The target was a tetratricopeptide repeat protein from a Gammaproteobacteria bacterium, possibly a single domain of it. The binding site spanned several helices and their connecting loops, and mixed hydrophobic side chains with polar and charged ones. The binder was a nanobody, numbered here sequentially along its chain, as is the target. Every structure and every effect on binding described below came from computation, not experiment.

Target sequence: MANINSLTRMLERGQDSALLRFGLACAYLKEKPQDYQASLIQHLEQCLHLDPNYTAAYTMLAKAQIDQEAVSDAKRTLTAGIARASAQKDLQAEKTMAVFLKRISH

Starting nanobody: EVQLVESGGGLVQPGGSLRLSCAASDYISSFAILGWYRQAPGKGREFVAAINDRDDTLYADSVKGRFTISRDNSKNTVYLQMNSLRAEDTAVYYCAAFGFYASSPDYWGQGTQVTVSS

In silico complex, binder last:
């Protein structure tokens, strides 16, 4: 994906979409600017607001929430993601999230 | 290891069209994002277009309305239809594939030359 600055300019010019938000999240994870975790979470939350069926975003968001000690938020995120993956018959995403949810529920 | 091979580049007049193809050695449905990038002589690589596994698309401002990214999962191929070509579109065009996870490797093709000249 393009870097944070390029994608932010697209956002500022009115290209707000789930794909752009997911791309921004990926860019924050790669570049890891200081205090990036809040921006990462914000973009993933907006990604899922624009497209609740964006299955790839649920796992990434839950991991970011766990890293910020927001375990209750991560459980809700994974539960919602599992339901969406199941409805879309995305078995790989469903299994991945179910394993993650089980791990953090010990 | 995934291999990506671009084709369809060439010499074209301003206002002309080209269609680039990128063939993958593995299922393209296994990637979260497929994209096209370009690099002109003496410049950095720049983003052109992306498509995700849900067929949502994203375009750089400089190509929006002129270029169309698409994919055909049955042929393991991603395409870039380039219309209304301009001299500033002259570059080596690269296909790229990005996985679903931050730890997934990024894959890049070798590139195909597009030259827009009178």
């Amino acid at each position: 994906m393009a870097n944070i600055n390029s994608l932010t300019r697209m956002l500022e010019r009115g290209q707000d979409s789930a794909l752009l938000r997911f791309g921004l999240a990926c860019a924050y994870l790669k570049e890891k600017p200081q205090d990036y975790q809040a921006s990462l979470i914000q973009h993933l939350e907006q990604c899922l607001h624009l497209d609740p069926n964006y299955t790839a975003a649920y796992t990434m968001l839950a991991k970011a929430q766990i890293d910020q000690e927001a375990v209750s938020d991560a459980k809700r995120t994974l539960t919602a993601g599992i339901a969406r993956a199941s409805a879309q018959k995305d078995l790989q995403a469903e299994k991945t999230m179910a394993v993650f949810l089980k791990r953090i529920s010990h | 290891e995934v291999q990506l091979v671009e084709s369809g580049g060439g010499l074209v007049q301003p206002g002309g069209s080209l269609r680039l193809s990128c063939a993958a050695s593995d299922y393209i449905s296994s990637f979260a994002i497929l994209g096209w990038y370009r690099q002109a002589p003496g410049k950095g690589r720049e983003f052109v277009a992306a498509i995700n596994d849900r067929d949502d698309t994203l375009y750089a401002d400089s190509v929006k309305g002129r270029f169309t990214i698409s994919r055909d999962n049955s042929k393991n191929t991603v395409y870039l239809q380039m219309n209304s070509l301009r001299a500033e579109d002259t570059a080596v065009y690269y296909c790229a594939a990005f996985g679903f996870y931050a730890s997934s490797p990024d894959y890049w093709g070798q590139g195909t030359q597009v030259t827009v000249s009178s």

In the starting model, the nanobody's CDR1, CDR2 and framework gathered around target M1, M10, L19 and F22, while CDR3 reached target K30 and A56. Each variant was compared with the parent, the best design up to that point. All replacements were in the binder.

## Variant 1: Y101M/D106N

In CDR3, Y101 grazed target Q92 and T96, and D106 formed a salt bridge with target K30. The modelled interface deteriorated. M101 only brushed target T59, and N106 scarcely reached K30. Losing the charge pair may have mattered, as may losing the aromatic ring.

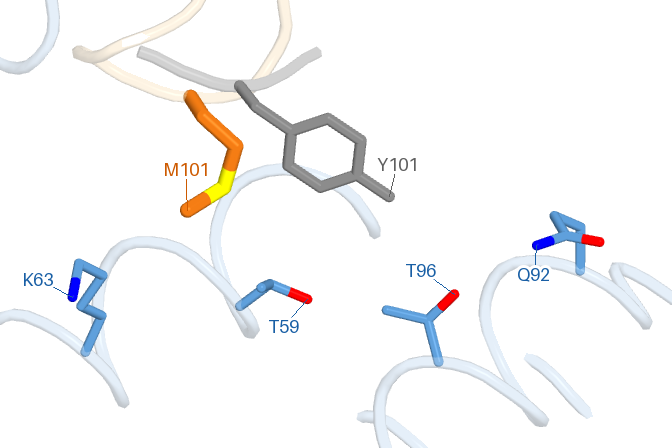
Y101M near target T59, K63, Q92 and T96, with the old side chain gray, the new one orange and target residues blue, as in all close-ups. Throughout, dashed lines are the polar contacts of just the one model drawn; the text follows the consensus of the predictions, so the two can differ.

## Variant 2: Y101W

Y101, with its light touch on target Q92 and T96, was now replaced alone. The modelled interface was essentially unchanged, so the parent stayed. Tryptophan rested against target T59 and T96, but this closer contact brought no clear benefit.

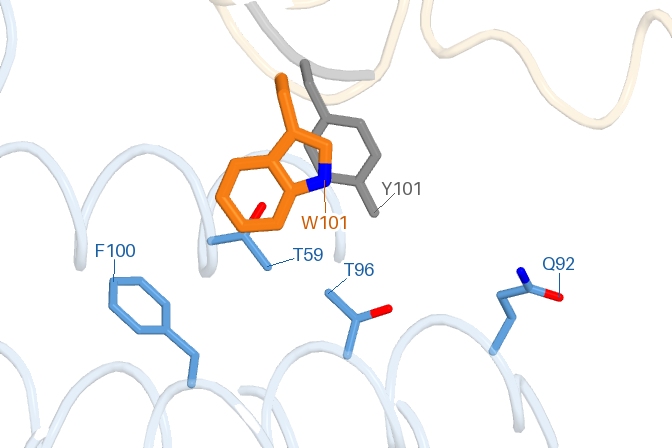
Y101W with target T59, Q92, T96 and F100.

## Variant 3: I33F

I33 in CDR1 lay against target M1, L19 and F22. With phenylalanine there, the modelled interface deteriorated. The ring kept L19 and F22 but lost M1, and the backbone hydrogen bond from binder Y59 to target Q15 disappeared. The bulkier side chain probably fitted this hydrophobic patch less well.

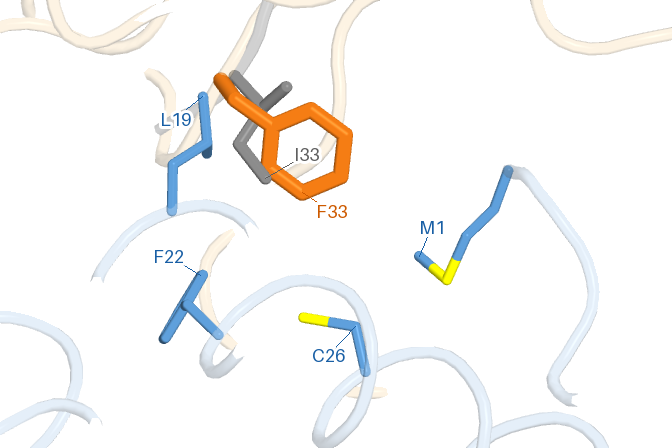
I33F with target M1, L19, F22 and C26.

## Variant 4: Y101R/D106S

These replacements again removed Y101's slight contact with target Q92 and T96 and D106's salt bridge to target K30. A large deterioration of the modelled interface followed, and the binder could not be placed reliably. As in variant 1, a ring and a negative charge went together, so their roles could not be separated.

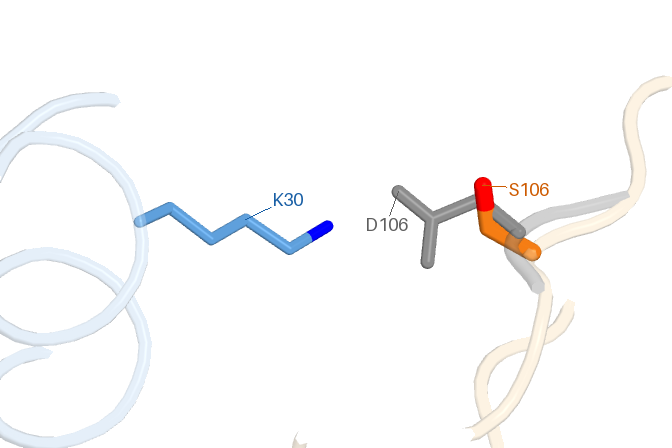
D106S with target K30, the variant superimposed on the parent's pose.

## Variant 5: L58N/Y59Q

In CDR2, L58 nestled among target M10, Q15, L19 and L20, and the backbone of Y59 hydrogen-bonded to Q15. The modelled interface deteriorated sharply, leaving no trustworthy binding arrangement. A polar asparagine plausibly suited the greasy surface poorly, though Y59Q may have contributed.

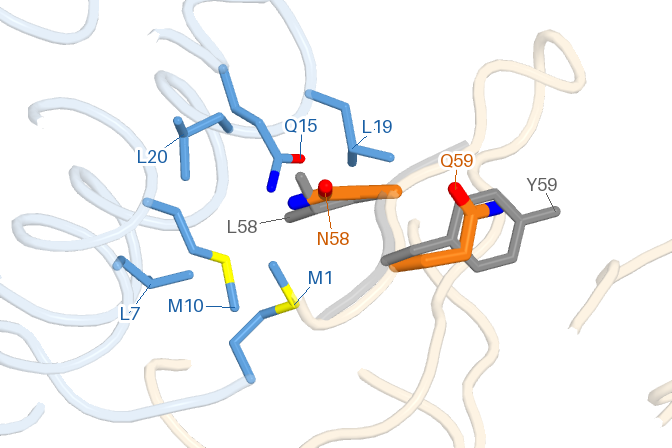
L58N/Y59Q with target M1, L7, M10, Q15, L19 and L20, the variant superimposed on the parent's pose.

## Variant 6: N52D/F100R

N52 in CDR2 touched target L19 and hydrogen-bonded to target Y54, while F100 in CDR3 leaned on target A56. The modelled interface improved, and this variant became the parent. D52 kept the L19 contact without the hydrogen bond, and R100 formed a salt bridge with target D90. Binder Y101 settled against target T59 and T96, although Y59 lost its bond to target Q15. The new charge pair was a plausible benefit, but neither replacement was isolated here.

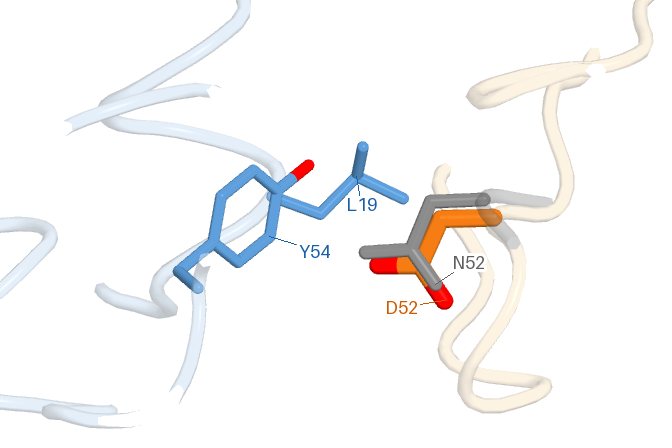
N52D with target L19 and Y54.

## Variant 7: L58V/S103V

L58 sat against target M10, L19 and L20, and S103 in CDR3 against target C26. The pair of valines made the modelled interface deteriorate severely, and no dependable pose emerged. Valine may have been too short at 58, too bulky near the backbone at 103, or both.

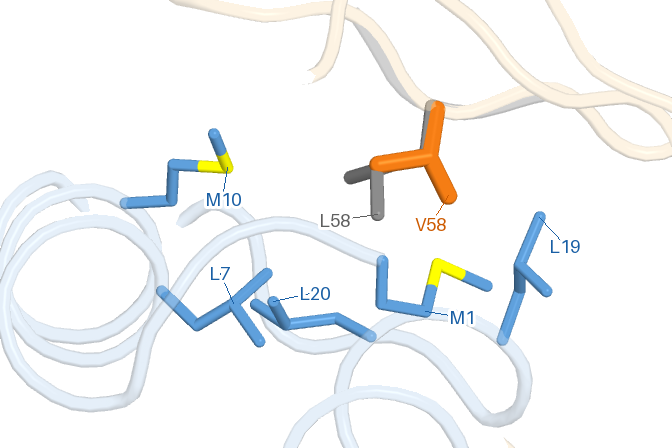
L58V with target M1, L7, M10, L19 and L20, the variant superimposed on the parent's pose.

## Variant 8: A50I/R54V

In CDR2, A50 contacted target M1, while R54 paired with target D51 and lay along target Y54. The modelled interface deteriorated. The binder adopted a different pose, with I50 against target K95 and V54 just reaching target K102. Crowding at M1 or the missing salt bridge could have dislodged it.

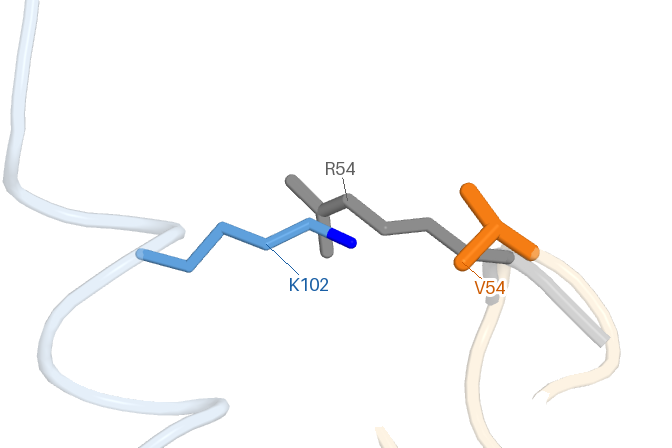
R54V with target K102, the parent superimposed on the variant's pose.

## Variant 9: L58I/R100D

L58 covered target M10, L19 and L20, and R100 was paired with target D90. Here the modelled interface deteriorated greatly. I58 retained the same neighbours, while D100 hydrogen-bonded to target Q92 and lost the salt bridge. Putting an acid near the acidic D90 was a likely cost, though isoleucine's different branching could also have counted.

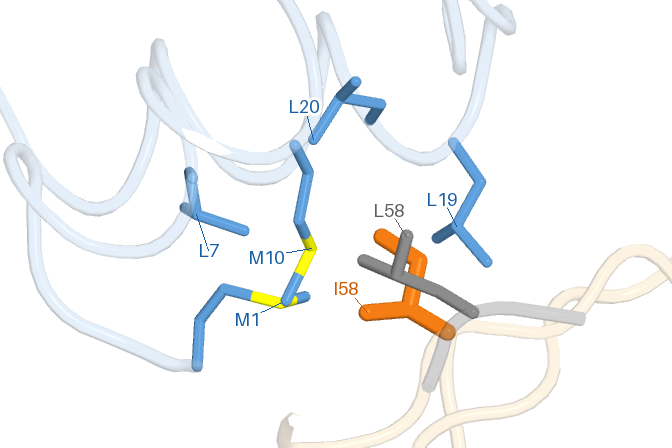
L58I with target M1, L7, M10, L19 and L20.

## Variant 10: Y101W

In the parent carrying N52D/F100R, Y101 rested on target T59 and T96. Tryptophan improved the modelled interface greatly and was carried forward. Its broad indole ring spread across target T55, A56, T59, A93 and T96, whose small side chains offered a shallow, partly hydrophobic bed.

The same replacement had been neutral in variant 2, so its value depended on context. Perhaps F100 had occupied the space over A56, which arginine then freed.

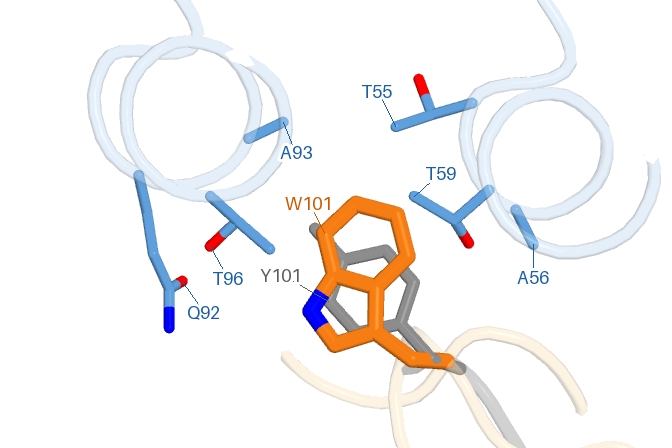
Y101W with target T55, A56, T59, Q92, A93 and T96.

## Variant 11: L58S

L58, in contact with target M10, L19 and L20, was replaced on its own. The modelled interface deteriorated drastically, and the binder's position became uncertain. Small, polar serine presumably could not cover this hydrophobic patch. This variant isolated the importance of position 58, which the earlier pairs had only suggested.

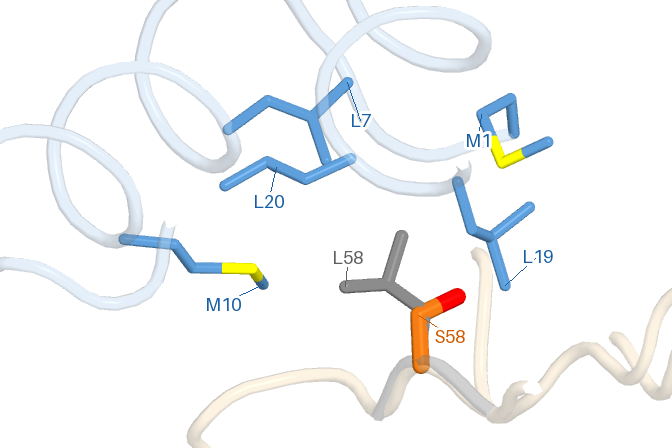
L58S with target M1, L7, M10, L19 and L20, the variant superimposed on the parent's pose.

## Variant 12: I33P/Y59H

I33 met target M1, L19 and F22, whereas Y59 only skimmed target M10. The result was a steep deterioration of the modelled interface. H59 skimmed M10 as before, but P33 lost M1, and binder W101 came away from target T55, A56 and A93. Proline may have altered the backbone and shifted the binder's seating.

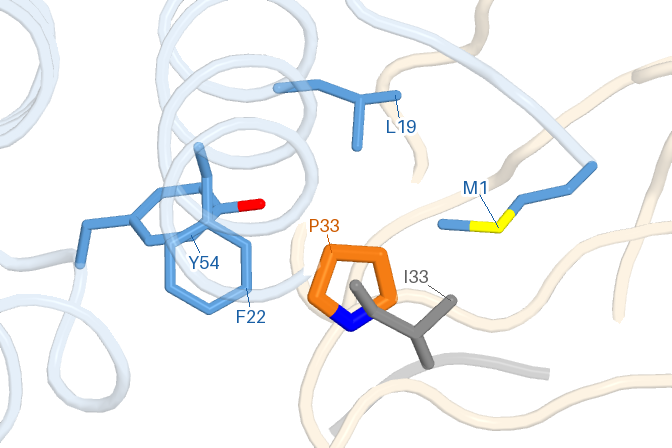
I33P with target M1, L19, F22 and Y54.

## Variant 13: Y59H/S104E

Y59 made marginal contact with target M10, and S104 in CDR3 had no consistent partner. The modelled interface improved, and both replacements entered the parent. H59 remained peripheral, while E104 lay against target K30. An acid beside a lysine could have helped electrostatically, although no salt bridge was seen and neither replacement was tested alone.

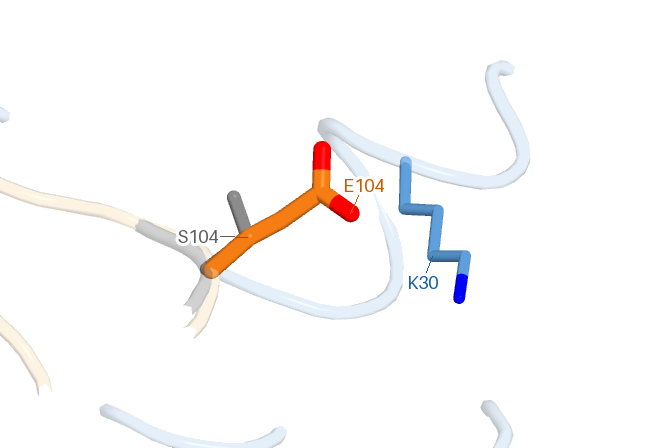
S104E with target K30.

## Variant 14: D52N

In this parent, D52 contacted target L19 and Y54 and hydrogen-bonded to the latter. Restoring asparagine caused the modelled interface to deteriorate markedly. N52 made the same contacts, but binder W101 lost target T55 and A56, and binder F47 moved from target M1 to M10. Aspartate therefore mattered in this background, although its own contacts did not explain why.

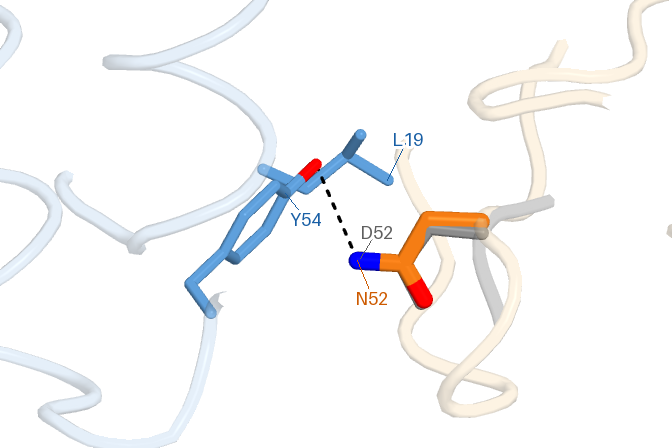
D52N with target L19 and Y54.

## Variant 15: W101N/S103Q

W101 stretched over target T55, A56, T59, A93 and T96, and S103 adjoined target C26. The modelled interface deteriorated heavily, with no convincing placement of the binder. Asparagine probably could not replace the indole's broad surface, and the longer glutamine may have added to the problem.

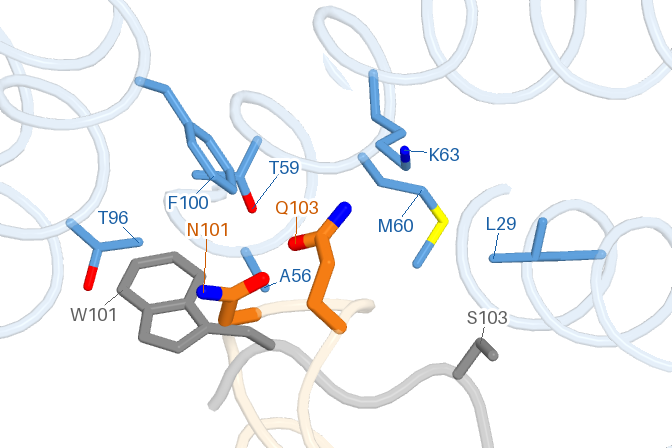
W101N/S103Q with target L29, A56, T59, M60, K63, T96 and F100.

## Variant 16: R54N/R100L

R54 formed a salt bridge with target D51 and a hydrogen bond with target Q88, and R100 did likewise with target D90 and Q92. Without these arginines, the modelled interface deteriorated substantially. N54 kept a hydrogen bond to D51. L100 moved onto target T55, T59, A93 and T96, while binder W101 lost T55 and A56. Both charge pairs were gone, and leucine apparently competed for tryptophan's surface.

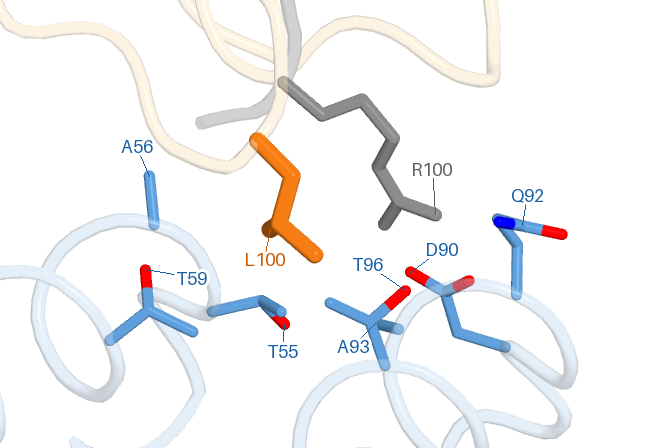
R100L with target T55, A56, T59, D90, Q92, A93 and T96.

## Variant 17: R100F/W101Y

R100 engaged target D90 and Q92, beside W101 on the target's threonine and alanine patch. Returning both to their starting residues produced a major deterioration of the modelled interface. F100 covered target T55, A56 and A93, and Y101 covered T59 and T96, hydrogen-bonding to the latter. The two rings thus shared a surface that tryptophan had covered alone, seemingly without compensating for the lost salt bridge.

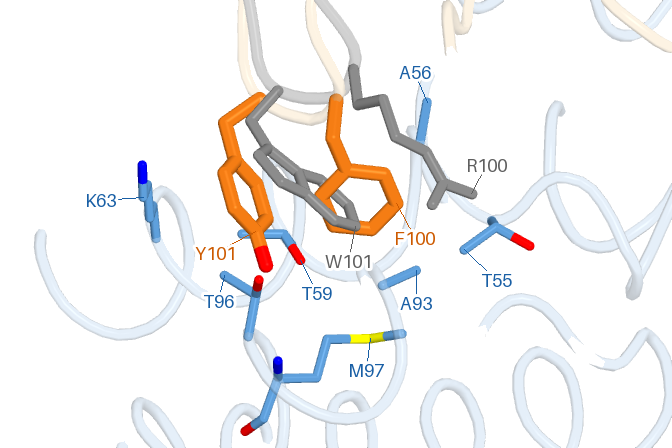
R100F/W101Y with target T55, A56, T59, K63, A93, T96 and M97.

## Variant 18: I33T/S103N

I33 bore against target M1, L19 and F22, and S103 against target C26. The modelled interface deteriorated by a wide margin. T33 only grazed target M1, F22 and Y54, while N103 reached C26 and L29. Binder D52 lost its hydrogen bond to target Y54, and W101 lost target T55. The smaller, more polar threonine likely loosened the hydrophobic contact, though a cost from S103N remained possible.

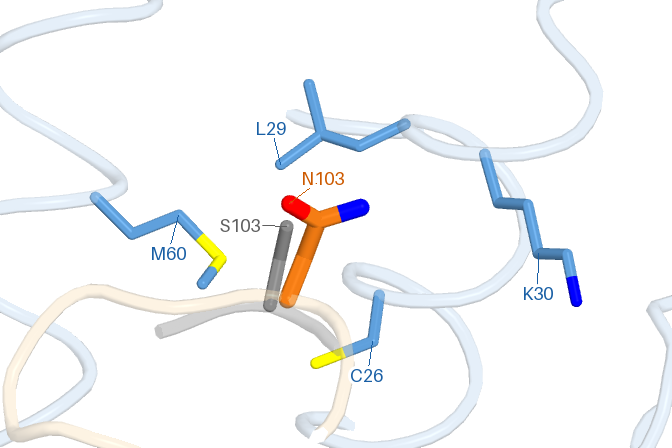
S103N with target C26, L29, K30 and M60.

## What the target wanted

The best design was variant 13, carrying N52D/Y59H/F100R/Y101W/S104E. Its modelled interface was confidently predicted and greatly improved over the start.

Final nanobody: EVQLVESGGGLVQPGGSLRLSCAASDYISSFAILGWYRQAPGKGREFVAAIDDRDDTLHADSVKGRFTISRDNSKNTVYLQMNSLRAEDTAVYYCAAFGRWASEPDYWGQGTQVTVSS

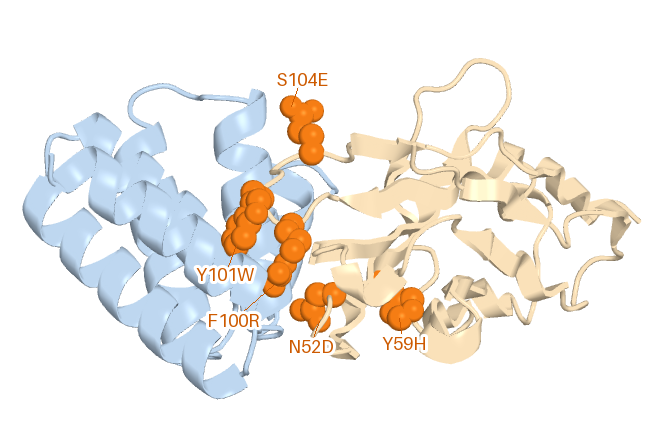
The whole final complex, with the target pale blue, the binder pale orange and side chains that differ from the start as orange spheres.

The predictions favored aliphatic side chains on the target's hydrophobic patch: binder I33 against M1, L19 and F22, and binder L58 against M10, L19 and L20. Binder Y37, F47, A50 and F98 also surrounded target M1. On the target's threonine and alanine surface, the preference was for tryptophan at binder position 101, which paid off once D52 and R100 were present.

Around these patches, the favored design offered complementary charges: binder R54 to target D51, R100 to target D90, D61 to target R13, and E104 near target K30. Position 52 preferred aspartate to asparagine. The evidence for H59, E104, the arginines and a small S103 came only from paired replacements.

The predictions argued against phenylalanine at binder position 33 and serine at 58. Less directly, they argued against any other departure from I33 or L58 that was tried, against removing the arginines, and against a residue at 100 that was acidic or hydrophobic enough to compete with W101.